The binder covered a mostly helical, hydrophobic surface of a DUF1353 domain-containing protein from Opitutaceae, where tryptophans and other aromatic and aliphatic side chains lay among arginines. All structures were computed, and each effect on binding was a computational judgement of the modelled interface, not a measurement.

Target sequence: MTAEPQIRYNRLAGYKYRLAAGVRIPVPEFPRTLEIHHKYFRLMRGTLSIKEGYCWDGASGPTIDTPSAVAASLPHDVLYQAIRAGLIPPTFRDNADRVLYRVARERGMPWWRALYFFVAVRIAGGKCVRPRPSEPSETILVA

Starting minibinder, 86 residues: GDEDIFDLLDSAKDSKSLPKLLNKMFESFYYPDLAKDKDKKDKDKDKDKLKPPYKSLDENEKAAAKIGNPDFLPAIRFIIKFVRSR

Predicted starting complex, target first:
Amino acid sequence: MTAEPQIRYNRLAGYKYRLAAGVRIPVPEFPRTLEIHHKYFRLMRGTLSIKEGYCWDGASGPTIDTPSAVAASLPHDVLYQAIRAGLIPPTFRDNADRVLYRVARERGMPWWRALYFFVAVRIAGGKCVRPRPSEPSETILVA
Amino acid sequence: GDEDIFDLLDSAKDSKSLPKLLNKMFESFYYPDLAKDKDKKDKDKDKDKLKPPYKSLDENEKAAAKIGNPDFLPAIRFIIKFVRSR
């Protein structure tokens, strides 16, 4: 219940990341019966599975991405994409924002900073999930 | 713990409850060393205790700007903005 998976990813040209290996992330904020089925991710029994190759923007903006911010933004961006794709109702945005906070905290982010990211997505969330950009970096990062 | 922070955020709808949340944020920088275990007469050392509360939102922003963390001032500003926008 407290195991936090290692997230391996590439930095892309610009400010996007690509998942270098599939990962499974528990999201107890979601009902265990809620299911998401998508080409790149899946939600079943409270666990979000994300496939290698998934691209996301991290905690975008002028803030420097730390490993905890990168790690927390991954499931958040996936869940936002699921909302925009109509796979789950928009009311689940609250649950997704809580996942962002919890994963950041689990990865060592100070609570005031995790709260800042939470409030930031409350104010500006509901914008789009970014499309995948061009070439990945050869360096594999670990968060 | 963390649910208490979210309760405090939810209750921060007026000018009296918002400083309480902001002061807790400032304490995360100062309090591991200064406020630990000590409560006695601190009225004689208030200059050395870098513990808020600050008197106004402007003072909170000025104090946050002097903290070297690049995210802290934006965090203070976003929380003020969030509370004011709802």

Every edit was made in the binder, and each mutant was compared with the current lead, initially the starting design.

## Mutant 1

Isoleucine in place of Phe29 and asparagine in place of Phe82 were examined. Predicted binding was greatly diminished. Phe29 in helix 2 had rested on target Trp112, and Phe82 in helix 5 on target Val119, Arg122 and Ile123. No reliable complex emerged, perhaps because small, polar asparagine suited that greasy patch poorly.

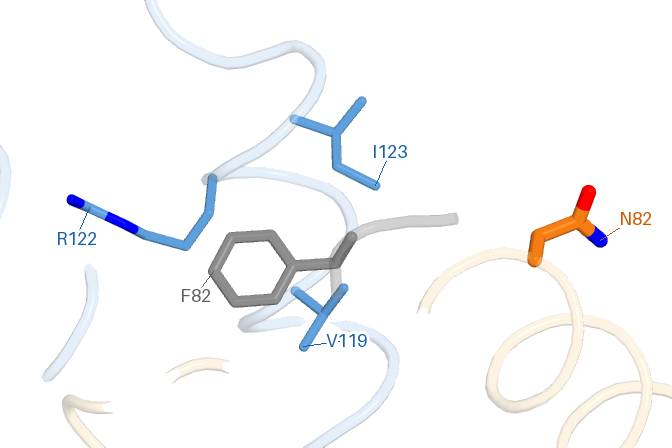
Asparagine (orange) in place of Phe82 (gray), overlaid on the earlier pose, with target Val119, Arg122 and Ile123 (blue). Dashes in these pictures mark polar contacts in a single prediction; some don't hold up in repeat predictions, and the text doesn't count them.

## Mutant 2

With tyrosine in place of Ser28 and serine in place of Asp71, the binder was predicted to bind far more loosely. Asp71 in helix 5 had formed a salt bridge with target Arg113 and a hydrogen bond with target Thr63. Serine lacked the charge, and tyrosine may have crowded the target tryptophans that Ser28 had grazed, though the binder's placement was uncertain.

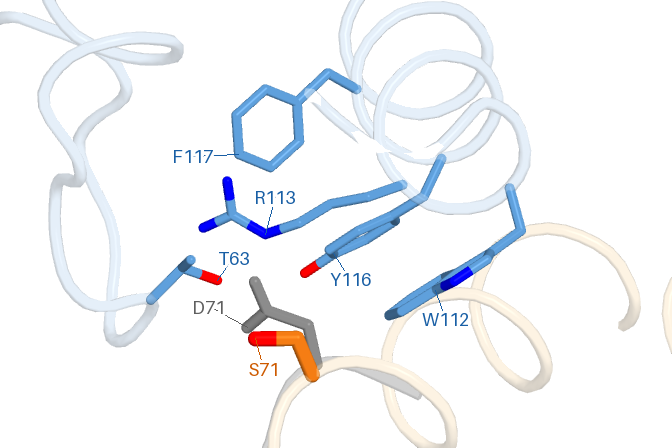
Serine in place of Asp71, overlaid on the earlier pose, with target Thr63 and Arg113.

## Mutant 3

The mutant with glutamine in place of Glu3 and leucine in place of Phe82 was expected to bind far less avidly than the current lead. It could not be placed reliably. Glutamine removed the loop charge that had paired with target Arg98, while leucine offered target Val119 and Ile123 no broad ring face.

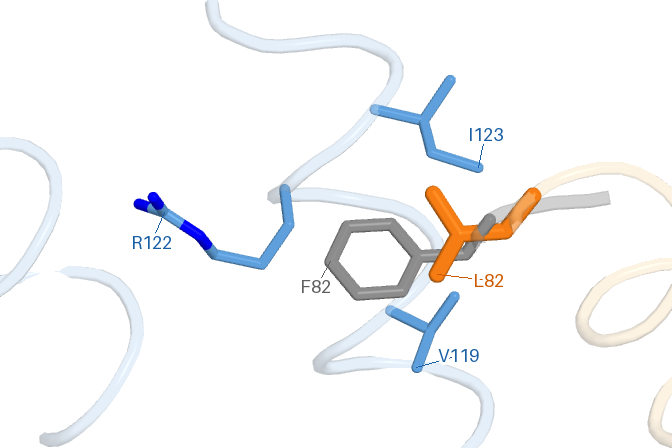
Leucine in place of Phe82, with target Val119, Arg122 and Ile123.

## Mutant 4

Glycine in place of Phe29 and leucine in place of Phe78 were tested. Modelled binding fell sharply. In helix 5, Leu78 kept the ring's contacts with target Tyr116 and Ala120 and added Val119 and Ile123. Gly29, however, scarcely reached target Trp112, and its flexibility may have loosened helix 2.

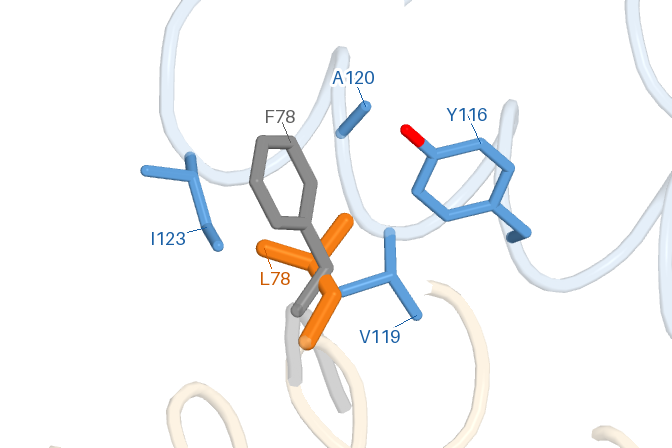
Leucine in place of Phe78, with target Tyr116, Val119, Ala120 and Ile123.

## Mutant 5

With tryptophan in place of Lys24 and isoleucine in place of Phe29, computed binding was much looser. The original helix 2 residues had lain against target Trp111 and Trp112, respectively. No dependable arrangement was found; a bulky indole and a β-branched side chain may have fitted those rings poorly.

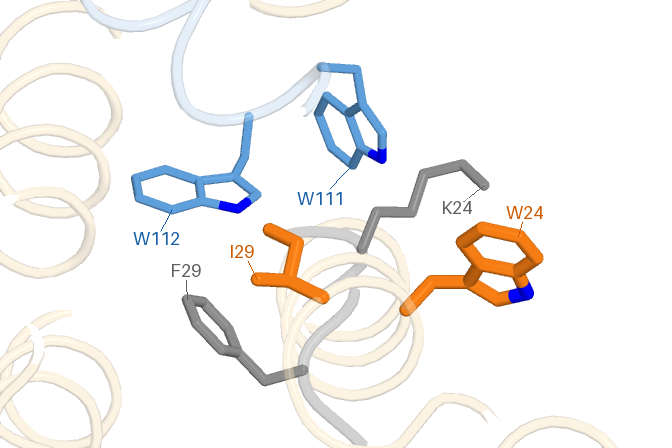
Tryptophan and isoleucine in place of Lys24 and Phe29, overlaid on the earlier pose, with target Trp111 and Trp112.

## Mutant 6

The mutant with tyrosine in place of Asp2, phenylalanine in place of Asn69 and valine in place of Phe78 was expected to bind far less avidly. In the loops, Asp2 had hydrogen-bonded to target Tyr101 and paired with target Arg105, and Asn69 had touched target Trp112. Lost charge or altered bulk could have mattered, but the new contacts were unresolved.

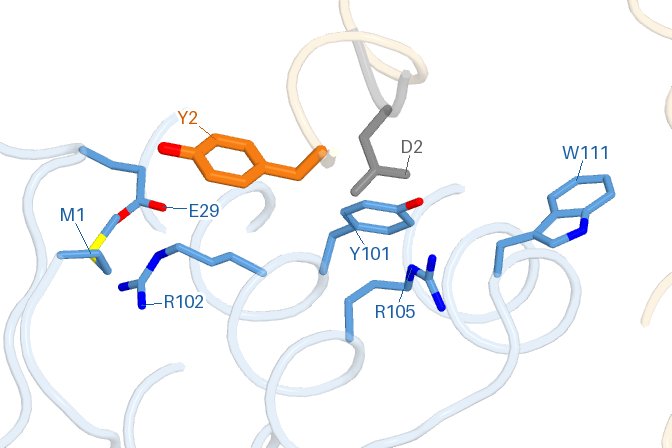
Tyrosine in place of Asp2, with target Tyr101 and Arg105.

## Mutant 7

Valine in place of Leu9, leucine in place of Phe78 and valine in place of Phe82 were examined. Predicted binding was diminished. Val9 in helix 1 kept target Phe118 but lost Val119, and Val82 retained only target Ile123. Leu78 touched more of the target, apparently without compensating for the shorter side chains.

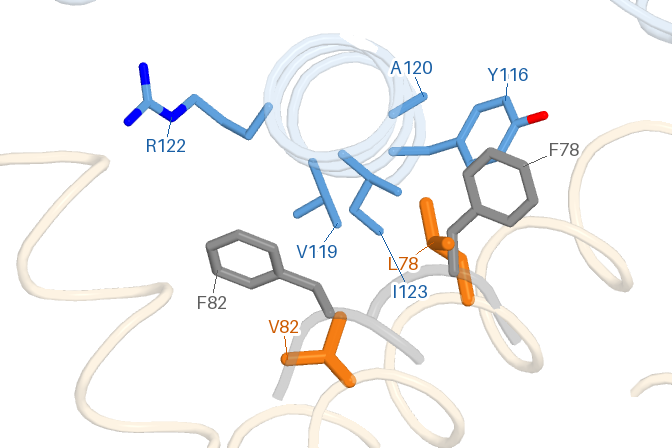
Leucine and valine in place of Phe78 and Phe82, with target Tyr116, Val119 and Ile123.

## Mutant 8

With serine in place of Leu9 and leucine in place of Phe72, the binder was predicted to hold on far more weakly. Leu9 had covered target Phe118 and Val119, and Phe72 in helix 5 had met target Trp112. Both edits reduced nonpolar surface, which may explain why no convincing complex formed.

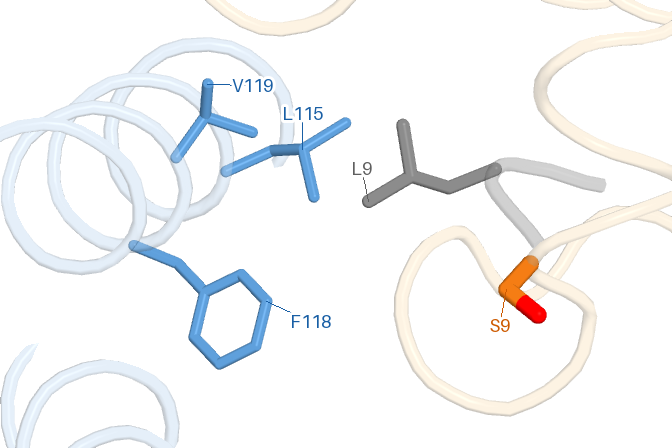
Serine in place of Leu9, overlaid on the earlier pose, with target Leu115, Phe118 and Val119.

## Mutant 9

The mutant with arginine in place of Ile5, glycine in place of Phe29 and tyrosine in place of Phe78 was expected to bind far less avidly. Its position was undetermined. Ile5 in helix 1 had sat against target Trp111 and Leu115, probably an awkward site for a charge, and glycine removed a ring from beside target Trp112.

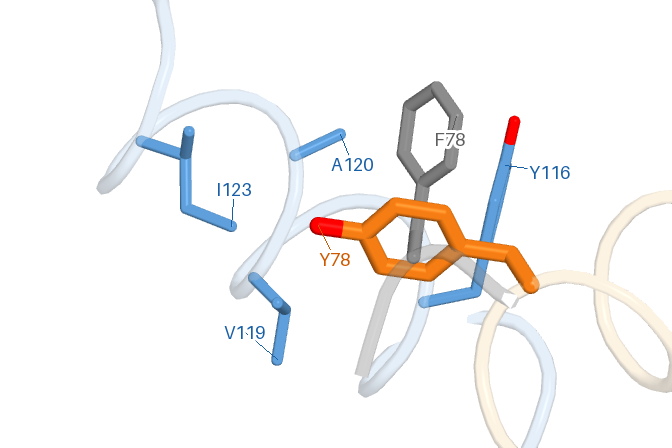
Tyrosine in place of Phe78, with target Tyr116 and Ala120.

## Mutant 10

Alanine in place of Glu3 and glutamate in place of Asp71 were tested. Computed binding was reduced. Ala3 gave up the salt bridge to target Arg98. Glu71 still paired with target Arg113 but lost the hydrogen bond to target Thr63 and contact with target Tyr116, suggesting that length mattered alongside charge.

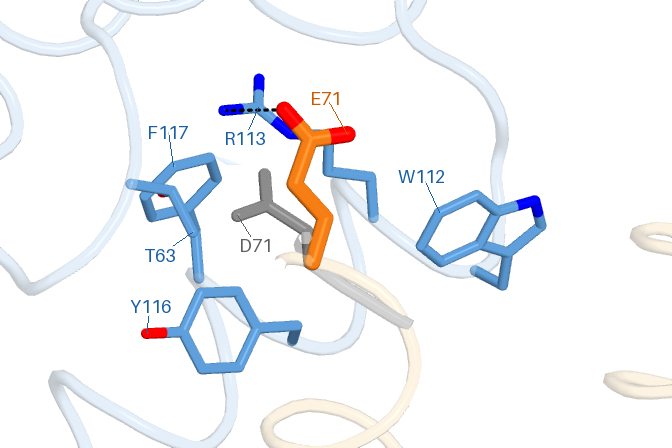
Glutamate in place of Asp71, with target Thr63, Arg113 and Tyr116.

## Mutant 11

With leucine in place of Phe6 and threonine in place of Ile79, the binder was predicted to bind much more loosely. Phe6 in helix 1 had nestled among target Arg98, Tyr101, Leu115 and Phe118, and Ile79 in helix 5 had also reached Leu115. Smaller or more polar replacements plausibly filled this region less well, although no trustworthy placement resulted.

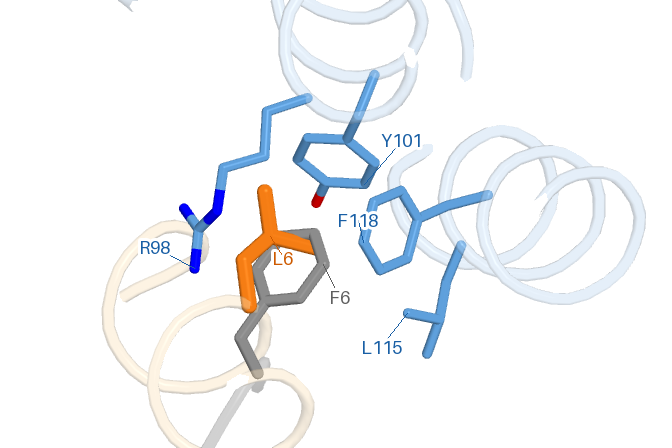
Leucine in place of Phe6, with target Arg98, Tyr101, Leu115 and Phe118.

## Mutant 12

The mutant with phenylalanine in place of Leu21, asparagine in place of Ser28 and tyrosine in place of Phe29 was predicted to bind far less avidly. Leu21 had only brushed target Leu115, while Ser28 and Phe29 had faced target Trp112. Every edit enlarged a helix 2 side chain, so crowding was possible, but the new interface was undefined.

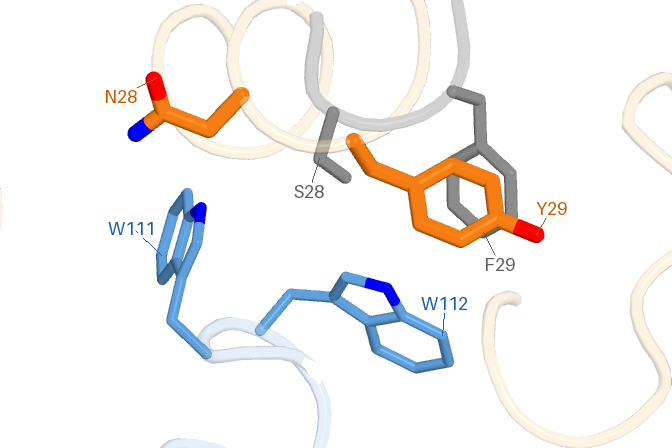
Asparagine and tyrosine in place of Ser28 and Phe29, overlaid on the earlier pose, with target Trp111 and Trp112.

## Mutant 13

Glycine in place of Lys24 and arginine in place of both Ser28 and Phe72 were examined. Predicted binding dropped steeply, and no settled complex was obtained. Lys24 and Phe72 had covered target Trp111 and Trp112, and the added positive charges may have been repelled by target Arg113.

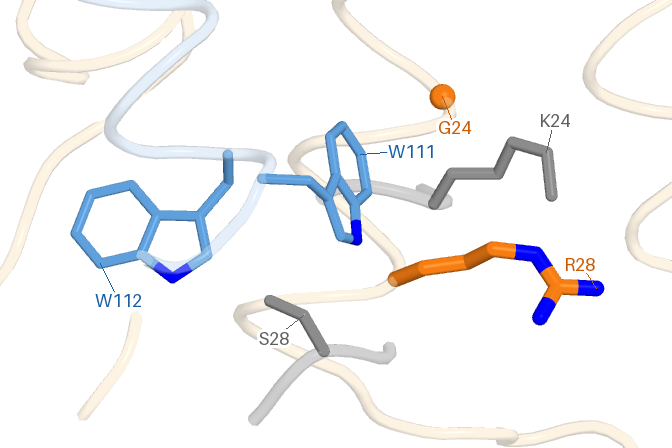
Glycine and arginine in place of Lys24 and Ser28, overlaid on the earlier pose, with target Trp111 and Trp112.

## Mutant 14

With isoleucine in place of Phe6, lysine in place of Met25 and tyrosine in place of Phe78, binding was expected to be far looser. Met25 in helix 2 had spanned target Trp111 and Trp112. A charge there, or a hydroxyl near target Ala120, could have been costly to bury, but the model was too uncertain to tell.

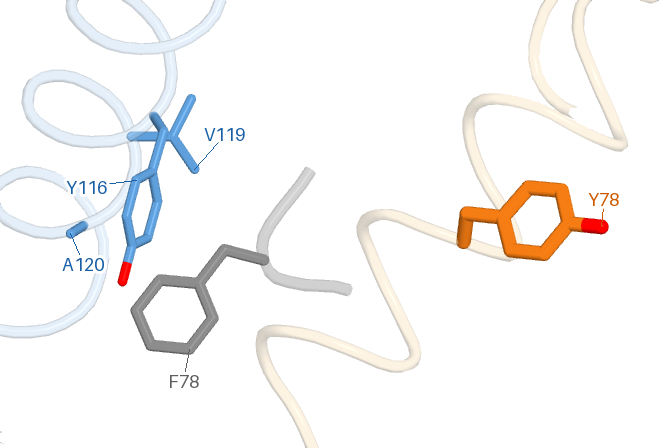
Tyrosine in place of Phe78, overlaid on the earlier pose, with target Tyr116, Val119 and Ala120.

## Mutant 15

The mutant with proline in place of Lys51 and tyrosine in place of Phe82 was predicted to bind more avidly than the current lead. Tyr82 preserved the ring's contacts with target Val119, Arg122 and Ile123, and binder Ser28 settled against target Trp111. Loop position 51 had no lasting target contact before or after. The contacts did not clearly explain the gain, although proline may have stiffened the loop. Both edits were carried forward.

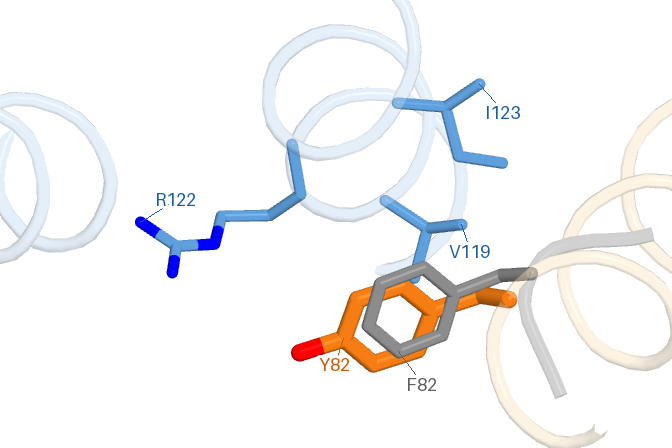
Tyrosine in place of Phe82, with target Val119, Arg122 and Ile123.

## Mutant 16

Valine in place of Pro19, asparagine in place of Pro74 and valine in place of Ile79 were tested. Modelled binding was enhanced. Position 19 stayed off the interface, Asn74 still met target Tyr116, and Val79 still met target Leu115 and Val119. Removing prolines may have steadied helices 2 and 5. Elsewhere, binder Asp4 gained a salt bridge to target Arg98, and binder Ile5 shifted from target Trp111 to Tyr101 and Phe118. This mutant became the current lead.

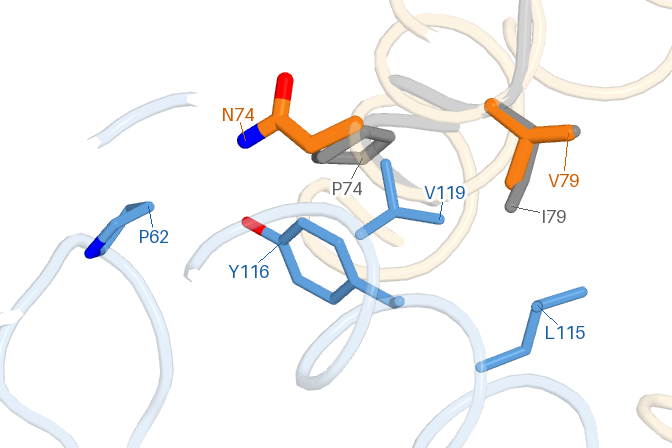
Asparagine and valine in place of Pro74 and Ile79, with target Leu115, Tyr116 and Val119.

## Mutant 17

With leucine in place of Phe6, arginine in place of Asn74 and threonine in place of Val79, the binder was expected to bind more loosely. Leu6 gained target Tyr101 but lost the ring's reach to target Asp94 and Arg122, while Arg74 stayed on target Tyr116. Thr79 only skimmed target Leu115 and Val119, which presumably suited a methyl better than a hydroxyl.

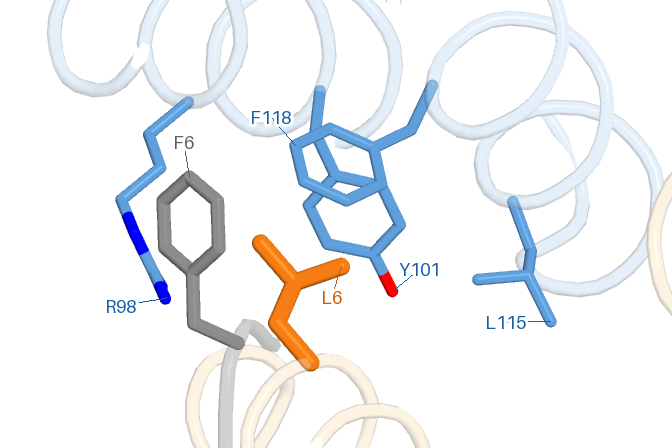
Leucine in place of Phe6, the old binder overlaid on the new pose, with target Arg98, Tyr101 and Phe118.

## Final design and target preferences

Mutant 16 was the best design, with a confidently modelled interface and far better predicted binding than the start. It carried Val19, Pro51, Asn74, Val79 and Tyr82.

Final sequence: GDEDIFDLLDSAKDSKSLVKLLNKMFESFYYPDLAKDKDKKDKDKDKDKLPPPYKSLDENEKAAAKIGNPDFLNAIRFVIKYVRSR

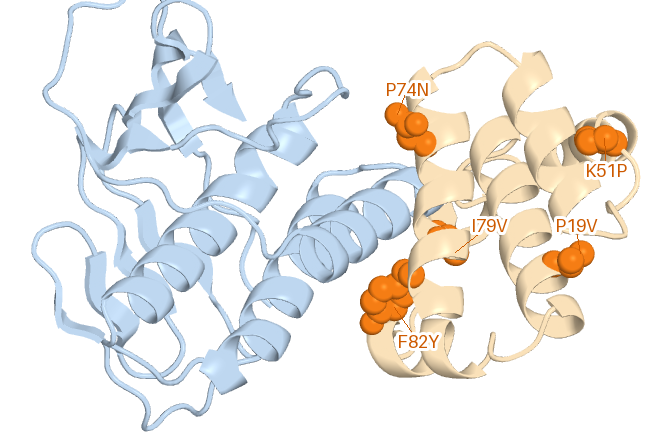
The final complex, with the target pale blue, the binder pale orange and side chains differing from the start as orange spheres.

Because edits always came in combination, preferences at single positions remained inferences. The predictions favored aromatic binder residues across the site: Phe6 against target Arg98 and Phe118, Phe29 and Phe72 against target Trp112, Phe78 against target Tyr116 and Ala120, and Tyr82 against target Val119, Arg122 and Ile123. Between these, they favored nonpolar Ile5, Leu9, Met25 and Val79 in the binder. At the edges they favored acids, with binder Asp71 facing target Arg113 and an N-terminal acid facing target Arg98. Helices without proline at binder positions 19 and 74 also fared well.

The predictions disfavored mutants that removed interface rings, put polar or charged groups on the hydrophobic face, enlarged binder Ser28 beside the target tryptophans, or dropped the acids paired with target arginines.